# Designing a minibinder for RNA polymerase sigma70 factor

Our target is the RNA polymerase sigma70 factor from Bacteroidota.

The target sequence: MNKIIEGCQNNEQSSQRRLYELYAKRMVAVCLRYTDDYEIARDLMHDGFIKVFHCIADYRGYGSFEGWLRRIFVNLSLDYIKKRINRVDIEQVDCLSERERDDFSLTQDIDTMAIYDAIKQLPEVARTIFNMFNIDGYSIKEIGEQLNMSSEAVRSQHSRAKERLRRILMKE

The starting binder: MESSRKERREKMVDLLDNFFDEQEEIVDEFYDNGDVSDAEREAFRRANRIAFREFLELISKLLRQ

Here is the predicted structure of the unmutated complex.
């Protein structure tokens, strides 16, 4: 691993290809958790690796390398979501809340598909808040700042996300 | 058997509720103790993702029963 990182820091193409091979599947899954659209998630994943190769010289070893990597892909996904939220009034939830699943998961983690499939069924704002809070460890305050929402609205949407997940996972 | 499936679903809800309640408490305590450095925030977020993966493994084990 350290030699692959060092090779990427020196712009070695073989190391860049090896890094992509090791992480691309995981990073597209990260983006897909937010976007619920595989084509968009793949585009974000490709853009993310371009940014990784430009930024990897700045990796100083703080925390895990995968954590550093995930921050880039989460931030790209959030930038995409924020453009949609800022363009669309948050009160137009009806247009987004009835969305059907577009595709099957492509990560081939069959054991966890039920949870990720349930998350994909959440409305976009609720899904984004669940991802940020429960998976990526953002505070309620940070989420409100990112999404231009009050802390009270964030907590309300988070509670809705949890309740909907319970219903989806209990459905038989 | 209907009662066996009901028990698995109830265990699922308990697992979900325990994880959500614990995580909300941990996240709130971490950020309520004042400003944190970027390094501390990243370490916390990494630990949080590890805990979420462990939670997913528990869910998967329950679903495969």
């Amino acid at each position: 691993m350290n030699k692959i990182i060092e090779g990427c820091q020196n712009n070695e193409q073989s190391s860049q290809r090896r890094l992509y091979e090791l992480y691309a599947k995981r990073m597209v899954a990260v983006c897909l958790r937010y976007t619920d659209d595989y084509e968009i998630a793949r585009d974000l994943m490709h853009d993310g690796f371009i940014k990784v190769f430009h930024c990897i010289a700045d990796y100083r070893g703080y925390g895990s390398f995968e954590g550093w990597l995930r921050r880039i892909f989460v931030n790209l996904s959030l930038d995409y979501i924020k453009k949609r939220i800022n363009r669309v009034d948050i009160e137009q939830v009806d247009c987004l809340s009835e969305r059907e699943r577009d595709d099957f998961s492509l990560t081939q983690d069959i054991d966890t598909m039920a949870i990720y499939d349930a998350i994909k069924q959440l409305p976009e704002v609720a899904r984004t808040i669940f991802n940020m809070f429960n998976i990526d460890g953002y505070s309620i305050k940070e989420i409100g700042e990112q999404l231009n929402m009050s802390s009270e609205a964030v907590r309300s949407q988070h509670s809705r996300a949890k309740e909907r997940l319970r219903r989806i996972l209990m459905k038989e | 058997m209907e009662s066996s499936r009901k028990e698995r679903r109830e265990k699922m809800v308990d697992l979900l509720d325990n994880f959500f309640d614990e995580q909300e408490e941990i996240v709130d305590e971490f950020y309520d103790n004042g400003d944190v450095s970027d390094a501390e925030r990243e370490a916390f977020r990494r630990a949080n993702r590890i805990a979420f993966r462990e939670f997913l493994e528990l869910i998967s084990k329950l679903l495969r029963q």

Every structure and binding effect here is computed, and none is measured.

## Along the two binder helices

We begin with two binder mutations, glutamate 42 to proline and leucine 56 to phenylalanine, and predicted binding stays about level. Leu56 rests against the target's Thr112, Ile115 and Tyr116, whereas phenylalanine keeps only Ile115. The binder also shifts, and Pro42 meets the target's Arg101, so gains may offset losses. The starting design remains our template, the best design so far, on which the next candidate is built.

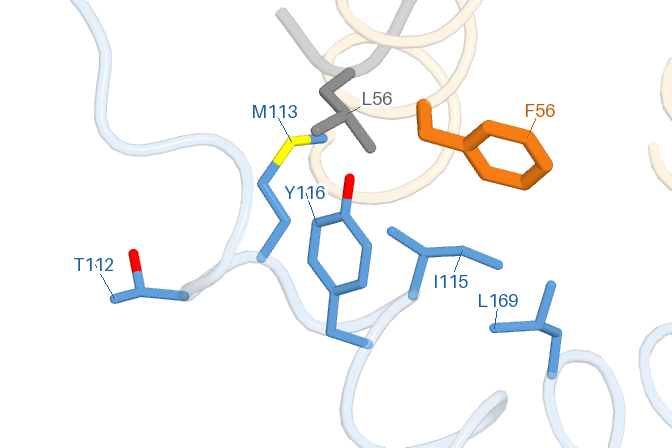
Leucine 56 to phenylalanine, old side chain gray and new orange, with target residues including Thr112, Ile115 and Tyr116 in blue. These views use one predicted model apiece and draw its polar contacts as dashes; only those that persist from model to model count as bonds in the text.

The candidate with phenylalanine 20 to leucine and asparagine 48 to methionine is predicted to engage the target more strongly than the template does. Leucine reaches the same target residues as the ring: Phe130, Asn134 and Lys162. Methionine gives up hydrogen bonds to the target's backbone at Asn134 and Ile135, and lies against Asn134 and Gly137. Nonpolar chains may fit this surface better, though we cannot divide the credit. Both mutations enter the template.

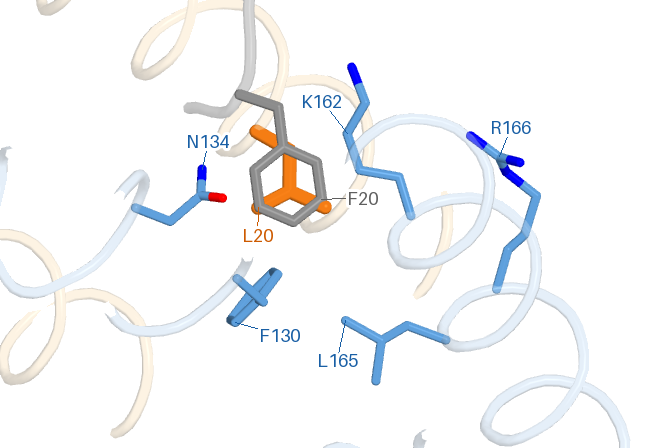
Phenylalanine 20 to leucine, beside the target's Phe130, Asn134 and Lys162.

Where we change glutamate 24 to arginine and arginine 41 to leucine, modelled affinity slips. Glu24 forms salt bridges with the target's Arg155 and Lys162, while arginine brings a like charge up to that lysine. Leu41, meanwhile, cannot keep the bridge to the target's Glu142. Either disruption of charge pairing could account for the loss, and we keep the template.

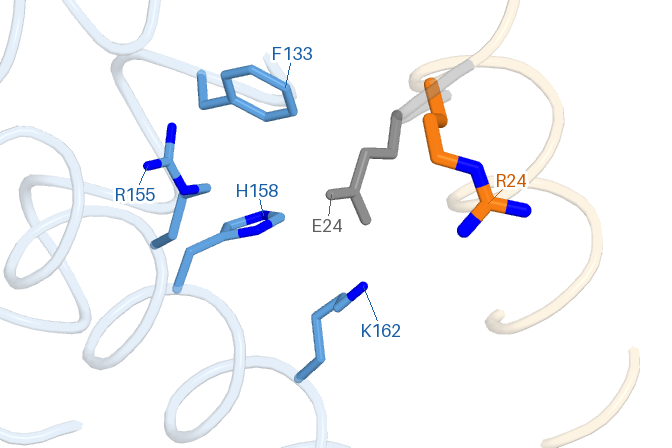
Glutamate 24 to arginine, near the target's Phe133, Arg155 and Lys162.

## The edges of the interface

For arginine 9 to valine with aspartate 28 to asparagine, the prediction is that binding probably persists unchanged. Valine still touches the target's Met170 but lets go of Glu172, and neutral Asn28 loses the salt bridge to the target's Arg155. Those polar contacts seem dispensable here. Neither mutation goes forward.

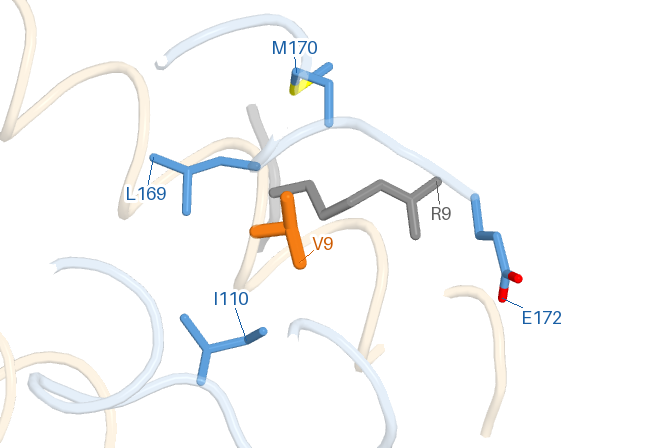
Arginine 9 to valine, with the target's Leu169, Met170 and Glu172.

Our model estimates that leucine 56 to glutamine, together with arginine 64 to aspartate, leaves binding much the same. Glutamine leaves the target's Thr112 and Ile115 but meets Met113 and hydrogen bonds to Tyr116, perhaps an even trade. The binder's Arg64 only grazes the target's Asp111, so it has little to lose. The template stands.

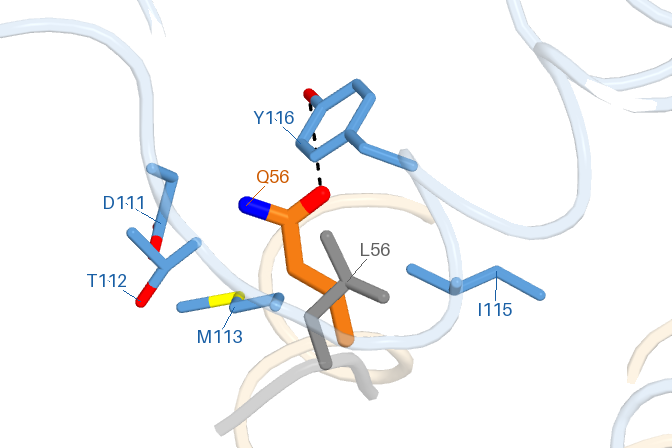
Leucine 56 to glutamine, among the target's Thr112, Met113, Ile115 and Tyr116.

Carrying arginine 64 to lysine alone, the binder forms a predicted interaction that roughly matches the template's. The glancing touch on the target's Asp111 gives way to no lasting contact, again suggesting that this end of the helix contributes little. We stay with arginine.

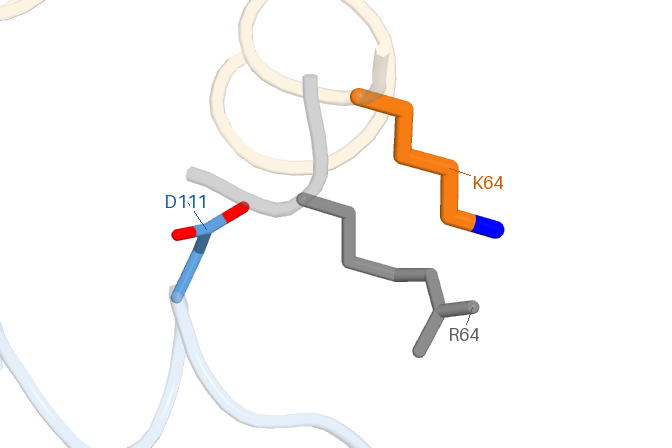
Arginine 64 to lysine, with the target's Asp111.

## Across the binding face

Now take leucine 20 to alanine, alanine 39 to lysine, arginine 41 to glutamine and leucine 56 to valine. Computed binding drops sharply. The candidate cannot be placed reliably on the target, so we have only the old contacts to reason from. Shortening Leu20 and Leu56 could loosen the packing at the target's Phe130 and Tyr116, and glutamine cannot replace the charge that pairs with its Glu142. Ala39 has no stable contact to lose. We keep none of these.

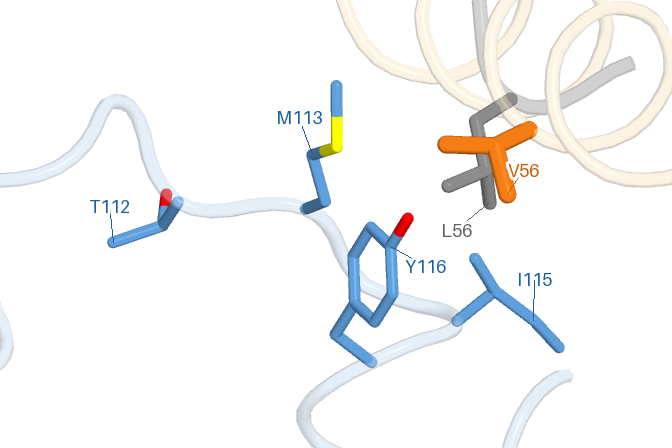
Leucine 56 to valine, beside the target's Thr112, Ile115 and Tyr116.

The next candidate combines leucine 20 to proline, glutamate 42 to leucine, phenylalanine 44 to leucine and arginine 49 to aspartate. It is expected to engage the target far less strongly than the template does, and no dependable bound structure emerges. Proline lacks the backbone hydrogen a helix needs, which makes it a suspect. But the other replaced residues all touch the target too, at Arg71, Gly137, Arg70 and Ile135, so the cause stays open. The template is unchanged.

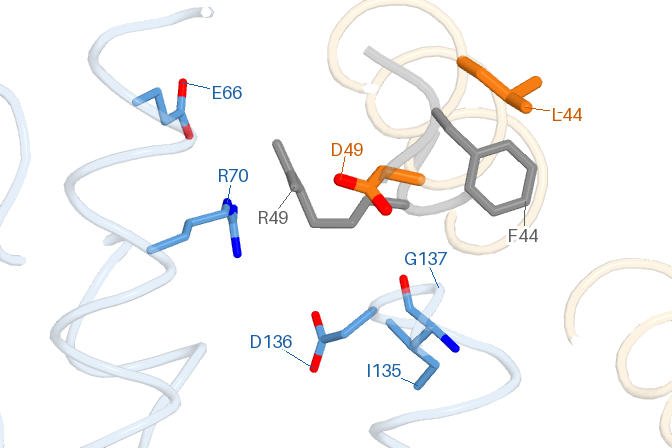
Arginine 49 to aspartate and phenylalanine 44 to leucine, overlaid on the template's pose near the target's Arg70, Ile135 and Gly137.

## Beside the target's Arg70 and Ile135

When the only mutation is arginine 49 to phenylalanine, predicted affinity climbs. Arginine lies against the target's Arg70 and Ile135, which puts two positive charges close together. Phenylalanine keeps both contacts, and its backbone gains a hydrogen bond to that of Ile135. The likely benefit is packing without repulsion, since an aromatic ring is a comfortable neighbour for arginine. Phe49 joins the template.

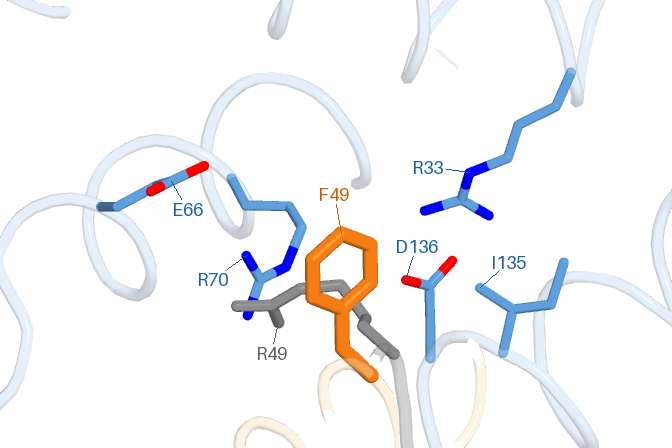
Arginine 49 to phenylalanine, with the target's Arg70, Ile135 and Asp136.

For phenylalanine 49 to glycine, binding probably deteriorates, according to the calculation. The backbone hydrogen bond to the target's Ile135 survives, but the packing against Arg70 and Ile135 disappears, as do salt bridges to its Arg155 elsewhere. We can infer that the side chain itself matters, although glycine may also loosen the helix. Phenylalanine stays.

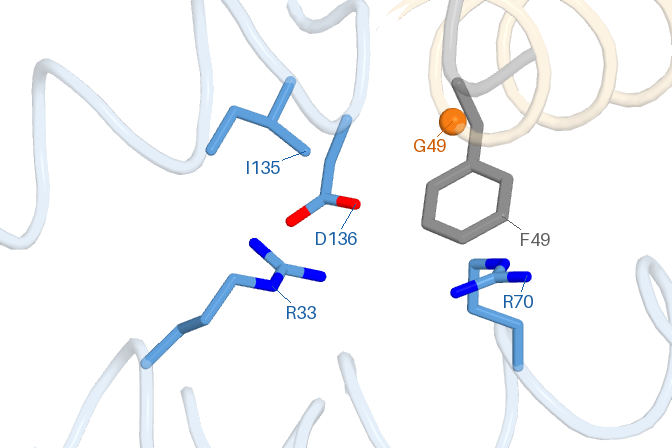
Phenylalanine 49 to glycine, near the target's Arg33, Arg70 and Ile135.

## Around the target's Phe133 to Gly137

Consider valine 27 to tryptophan, aspartate 28 to methionine, methionine 48 to glutamine and phenylalanine 52 to threonine. Our model estimates that together they greatly diminish binding, and it offers no trustworthy arrangement of the complex. Tryptophan might crowd the target's Phe133, where valine fits, and threonine is probably too small to span its Tyr116 and Ile135. The binder also loses a charge facing the target's Arg155 and turns polar over Gly137. We set them all aside.

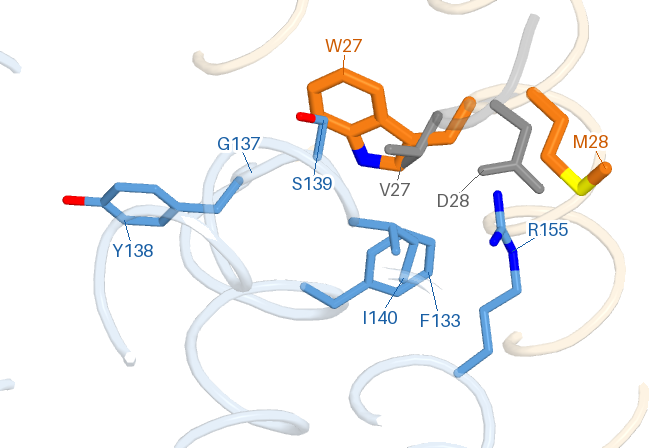
Valine 27 to tryptophan and aspartate 28 to methionine, with the target's Phe133, Ile140 and Arg155.

Carrying arginine 45 to glutamate and methionine 48 to lysine, the binder forms a weaker predicted interaction than the template. Glu45 turns a repulsion with the target's Arg71 into a salt bridge, but surrenders the packing along Asp136, Gly137 and Tyr138 and the bridge to Glu142. Lys48 adds a hydrogen bond to the backbone of the target's Phe133, yet drawing its charge out of water may be costly. The new contacts apparently fall short, and the template holds.

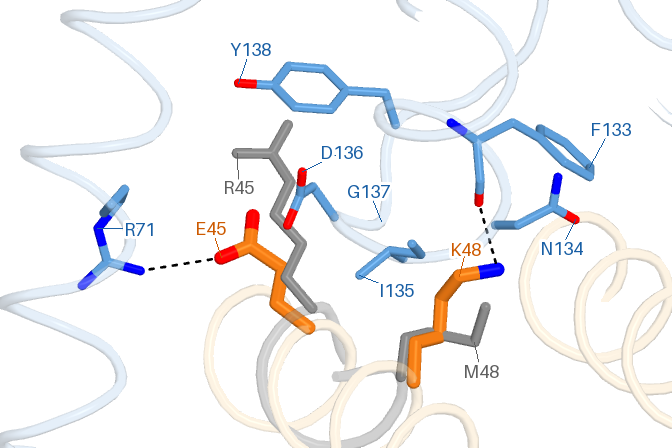
Arginine 45 to glutamate and methionine 48 to lysine, by the target's Arg71 and Phe133 through Tyr138.

Given phenylalanine 19 to tyrosine, glutamine 23 to arginine, glutamate 24 to glutamine and arginine 45 to glutamine, computed binding rises. Phe19 has no regular partner, but tyrosine, with its added hydroxyl, hydrogen bonds to the backbone of the target's Asn134. Gln45 gives up the bridge to the target's Glu142, removes the repulsion with Arg71, and hydrogen bonds to both Arg71 and the Asp136 backbone.

Notice the costs as well. Arg23 still touches the target's Asn134 but loses its hydrogen bonds, and Gln24 stays on the target's Phe133 without the salt bridges. Positions 19 and 45 plausibly supply the gain, but neither is tested alone. The whole set becomes the template.

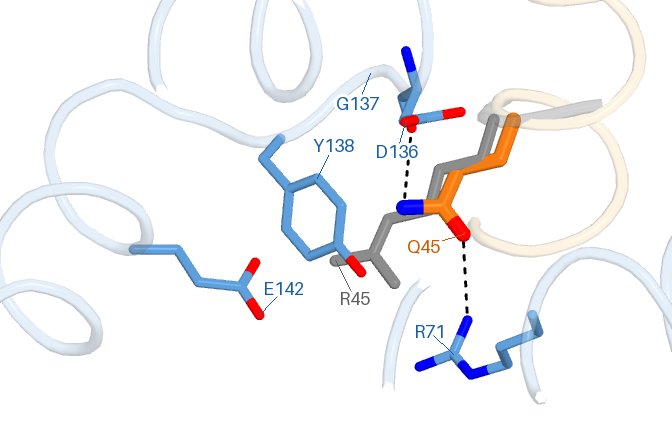
Arginine 45 to glutamine, with the target's Arg71, Asp136 and Glu142.

## The target's Arg71, Phe130 and Met170 patches

The glutamate 42 to alanine candidate is modelled to engage the target about as strongly as the template does. Either side chain merely brushes the target's Arg71, so the charge appears to add little here. We retain glutamate.

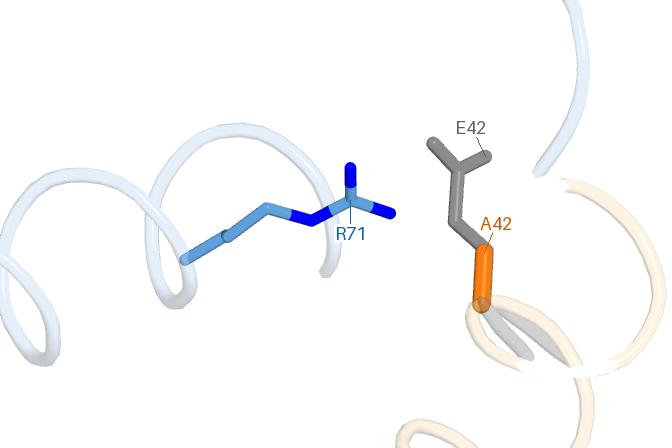
Glutamate 42 to alanine, near the target's Arg71.

Where we change glutamate 10 to leucine, tyrosine 19 to phenylalanine, leucine 20 to isoleucine and phenylalanine 44 to isoleucine, predicted affinity falls steeply. Leu10 settles against the target's Met170, but Phe19 loses the hydrogen bond to the target's Asn134 backbone, Ile20 no longer reaches that residue, and Ile44 leaves the target's Gly137. These look like modest substitutions, yet several erode the same central stretch, and their effects may add up. None is kept.

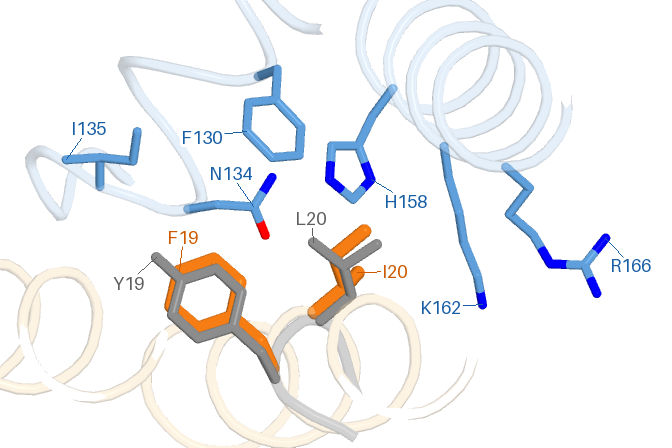
Leucine 20 to isoleucine and tyrosine 19 to phenylalanine, beside the target's Phe130, Asn134 and Lys162.

For arginine 9 to lysine with arginine 46 to aspartate, modelled binding probably improves. Lysine stays on the target's Met170, with its hydrogen bond moving from that residue's backbone to Lys171's. Position 46 exchanges a contact with the target's Ser64 for salt bridges to Arg70 and Arg71. An acid facing two arginines is the more persuasive explanation, though the mutations come as a pair. Both enter the template.

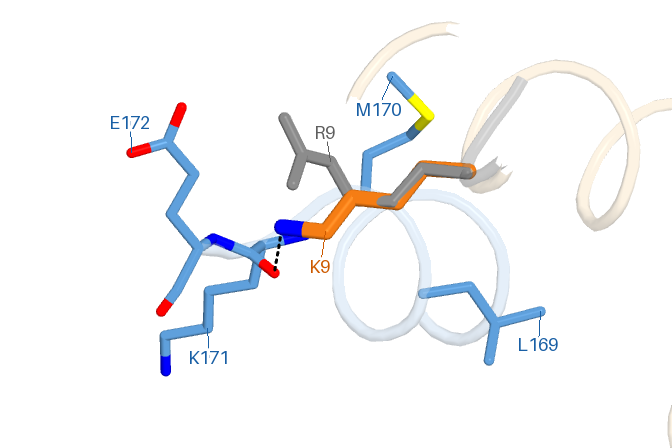
Arginine 9 to lysine, with the target's Met170, Lys171 and Glu172.

## The nonpolar surface around the target's Leu169 and Ile115

Our model estimates that valine 13 to alanine, arginine 23 to methionine, phenylalanine 55 to leucine and isoleucine 59 to valine together diminish binding. Alanine keeps the target's Met170 but falls short of Arg166 and Leu169. Leu55 loses the target's Ile115, which Val59 still reaches, and Met23 only skims the target's Asn134. Thinner packing is the likely cause, and we keep the template.

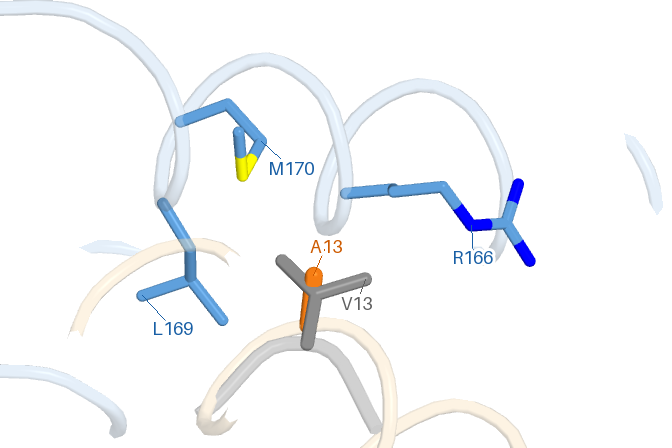
Valine 13 to alanine, by the target's Arg166, Leu169 and Met170.

Carrying methionine 12 to phenylalanine, valine 13 to tryptophan, methionine 48 to tyrosine and leucine 56 to asparagine, the binder is predicted to interact more weakly than the template. The rings all find target partners: Phe12 keeps Leu169, Trp13 trades Met170 for Leu165, and Tyr48 adds Ile135 and a hydrogen bond to the Phe133 backbone. However, Asn56 largely withdraws from the target's Thr112, Ile115 and Tyr116, and salt bridges to its Arg166 and Arg71 vanish while others form at Lys162. The losses may outweigh the gains. The template stays.

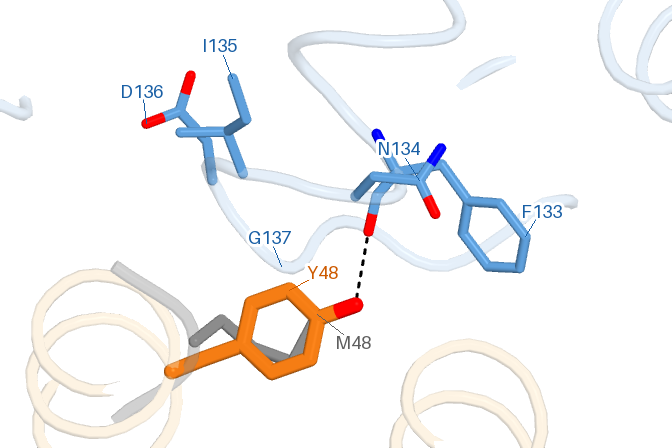
Methionine 48 to tyrosine, along the target's Phe133 through Gly137.

## What this target wants from a binder

The best design overall carries Lys9, Tyr19, Leu20, Arg23, Gln24, Gln45, Asp46, Met48 and Phe49. It is predicted to bind far better than the start, with a confidently modelled interface.

Its sequence: MESSRKERKEKMVDLLDNYLDERQEIVDEFYDNGDVSDAEREAFQDAMFIAFREFLELISKLLRQ

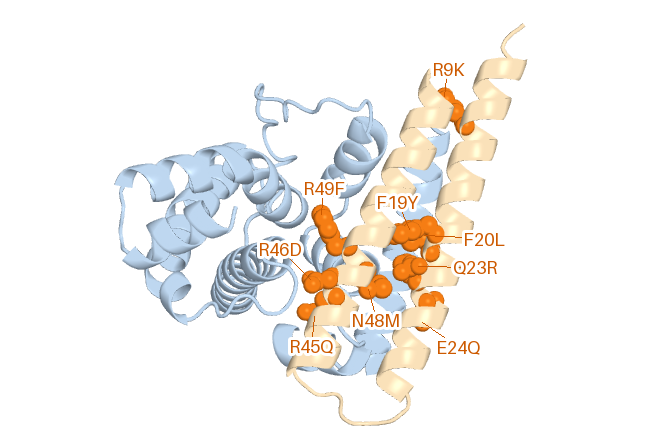
The final complex, with the target pale blue, the binder pale orange and side chains that differ from the start as orange spheres.

The predictions favor close coverage of the target from Phe130 to Gly137. On the binder, that means leucine at 20, nonpolar side chains at 27, 44 and 48, and Tyr19 and Gln45 hydrogen bonding to the target's backbone. Facing the target's Arg70 and Arg71, they favor an aromatic ring at 49, a neutral amide at 45 and an acid at 46 over the original arginines. Among these gains, only that of Phe49 is isolated.

Around this core, the favored binder keeps Val13 against the target's Leu169 and Met170, and Phe52, Phe55, Leu56 and Ile59 over the target's Ile115 and Tyr116 patch. Its Asp17 and Arg41 pair with the target's Arg166 and Glu142. Binder positions 42 and 64 look tolerant, and 56 accepts some alternatives.

Finally, the predictions argue against glycine at 49 and, on the evidence of combined mutations, against replacing Leu20, shrinking several packing residues at once, or placing a positive charge at 24 beside the target's Lys162.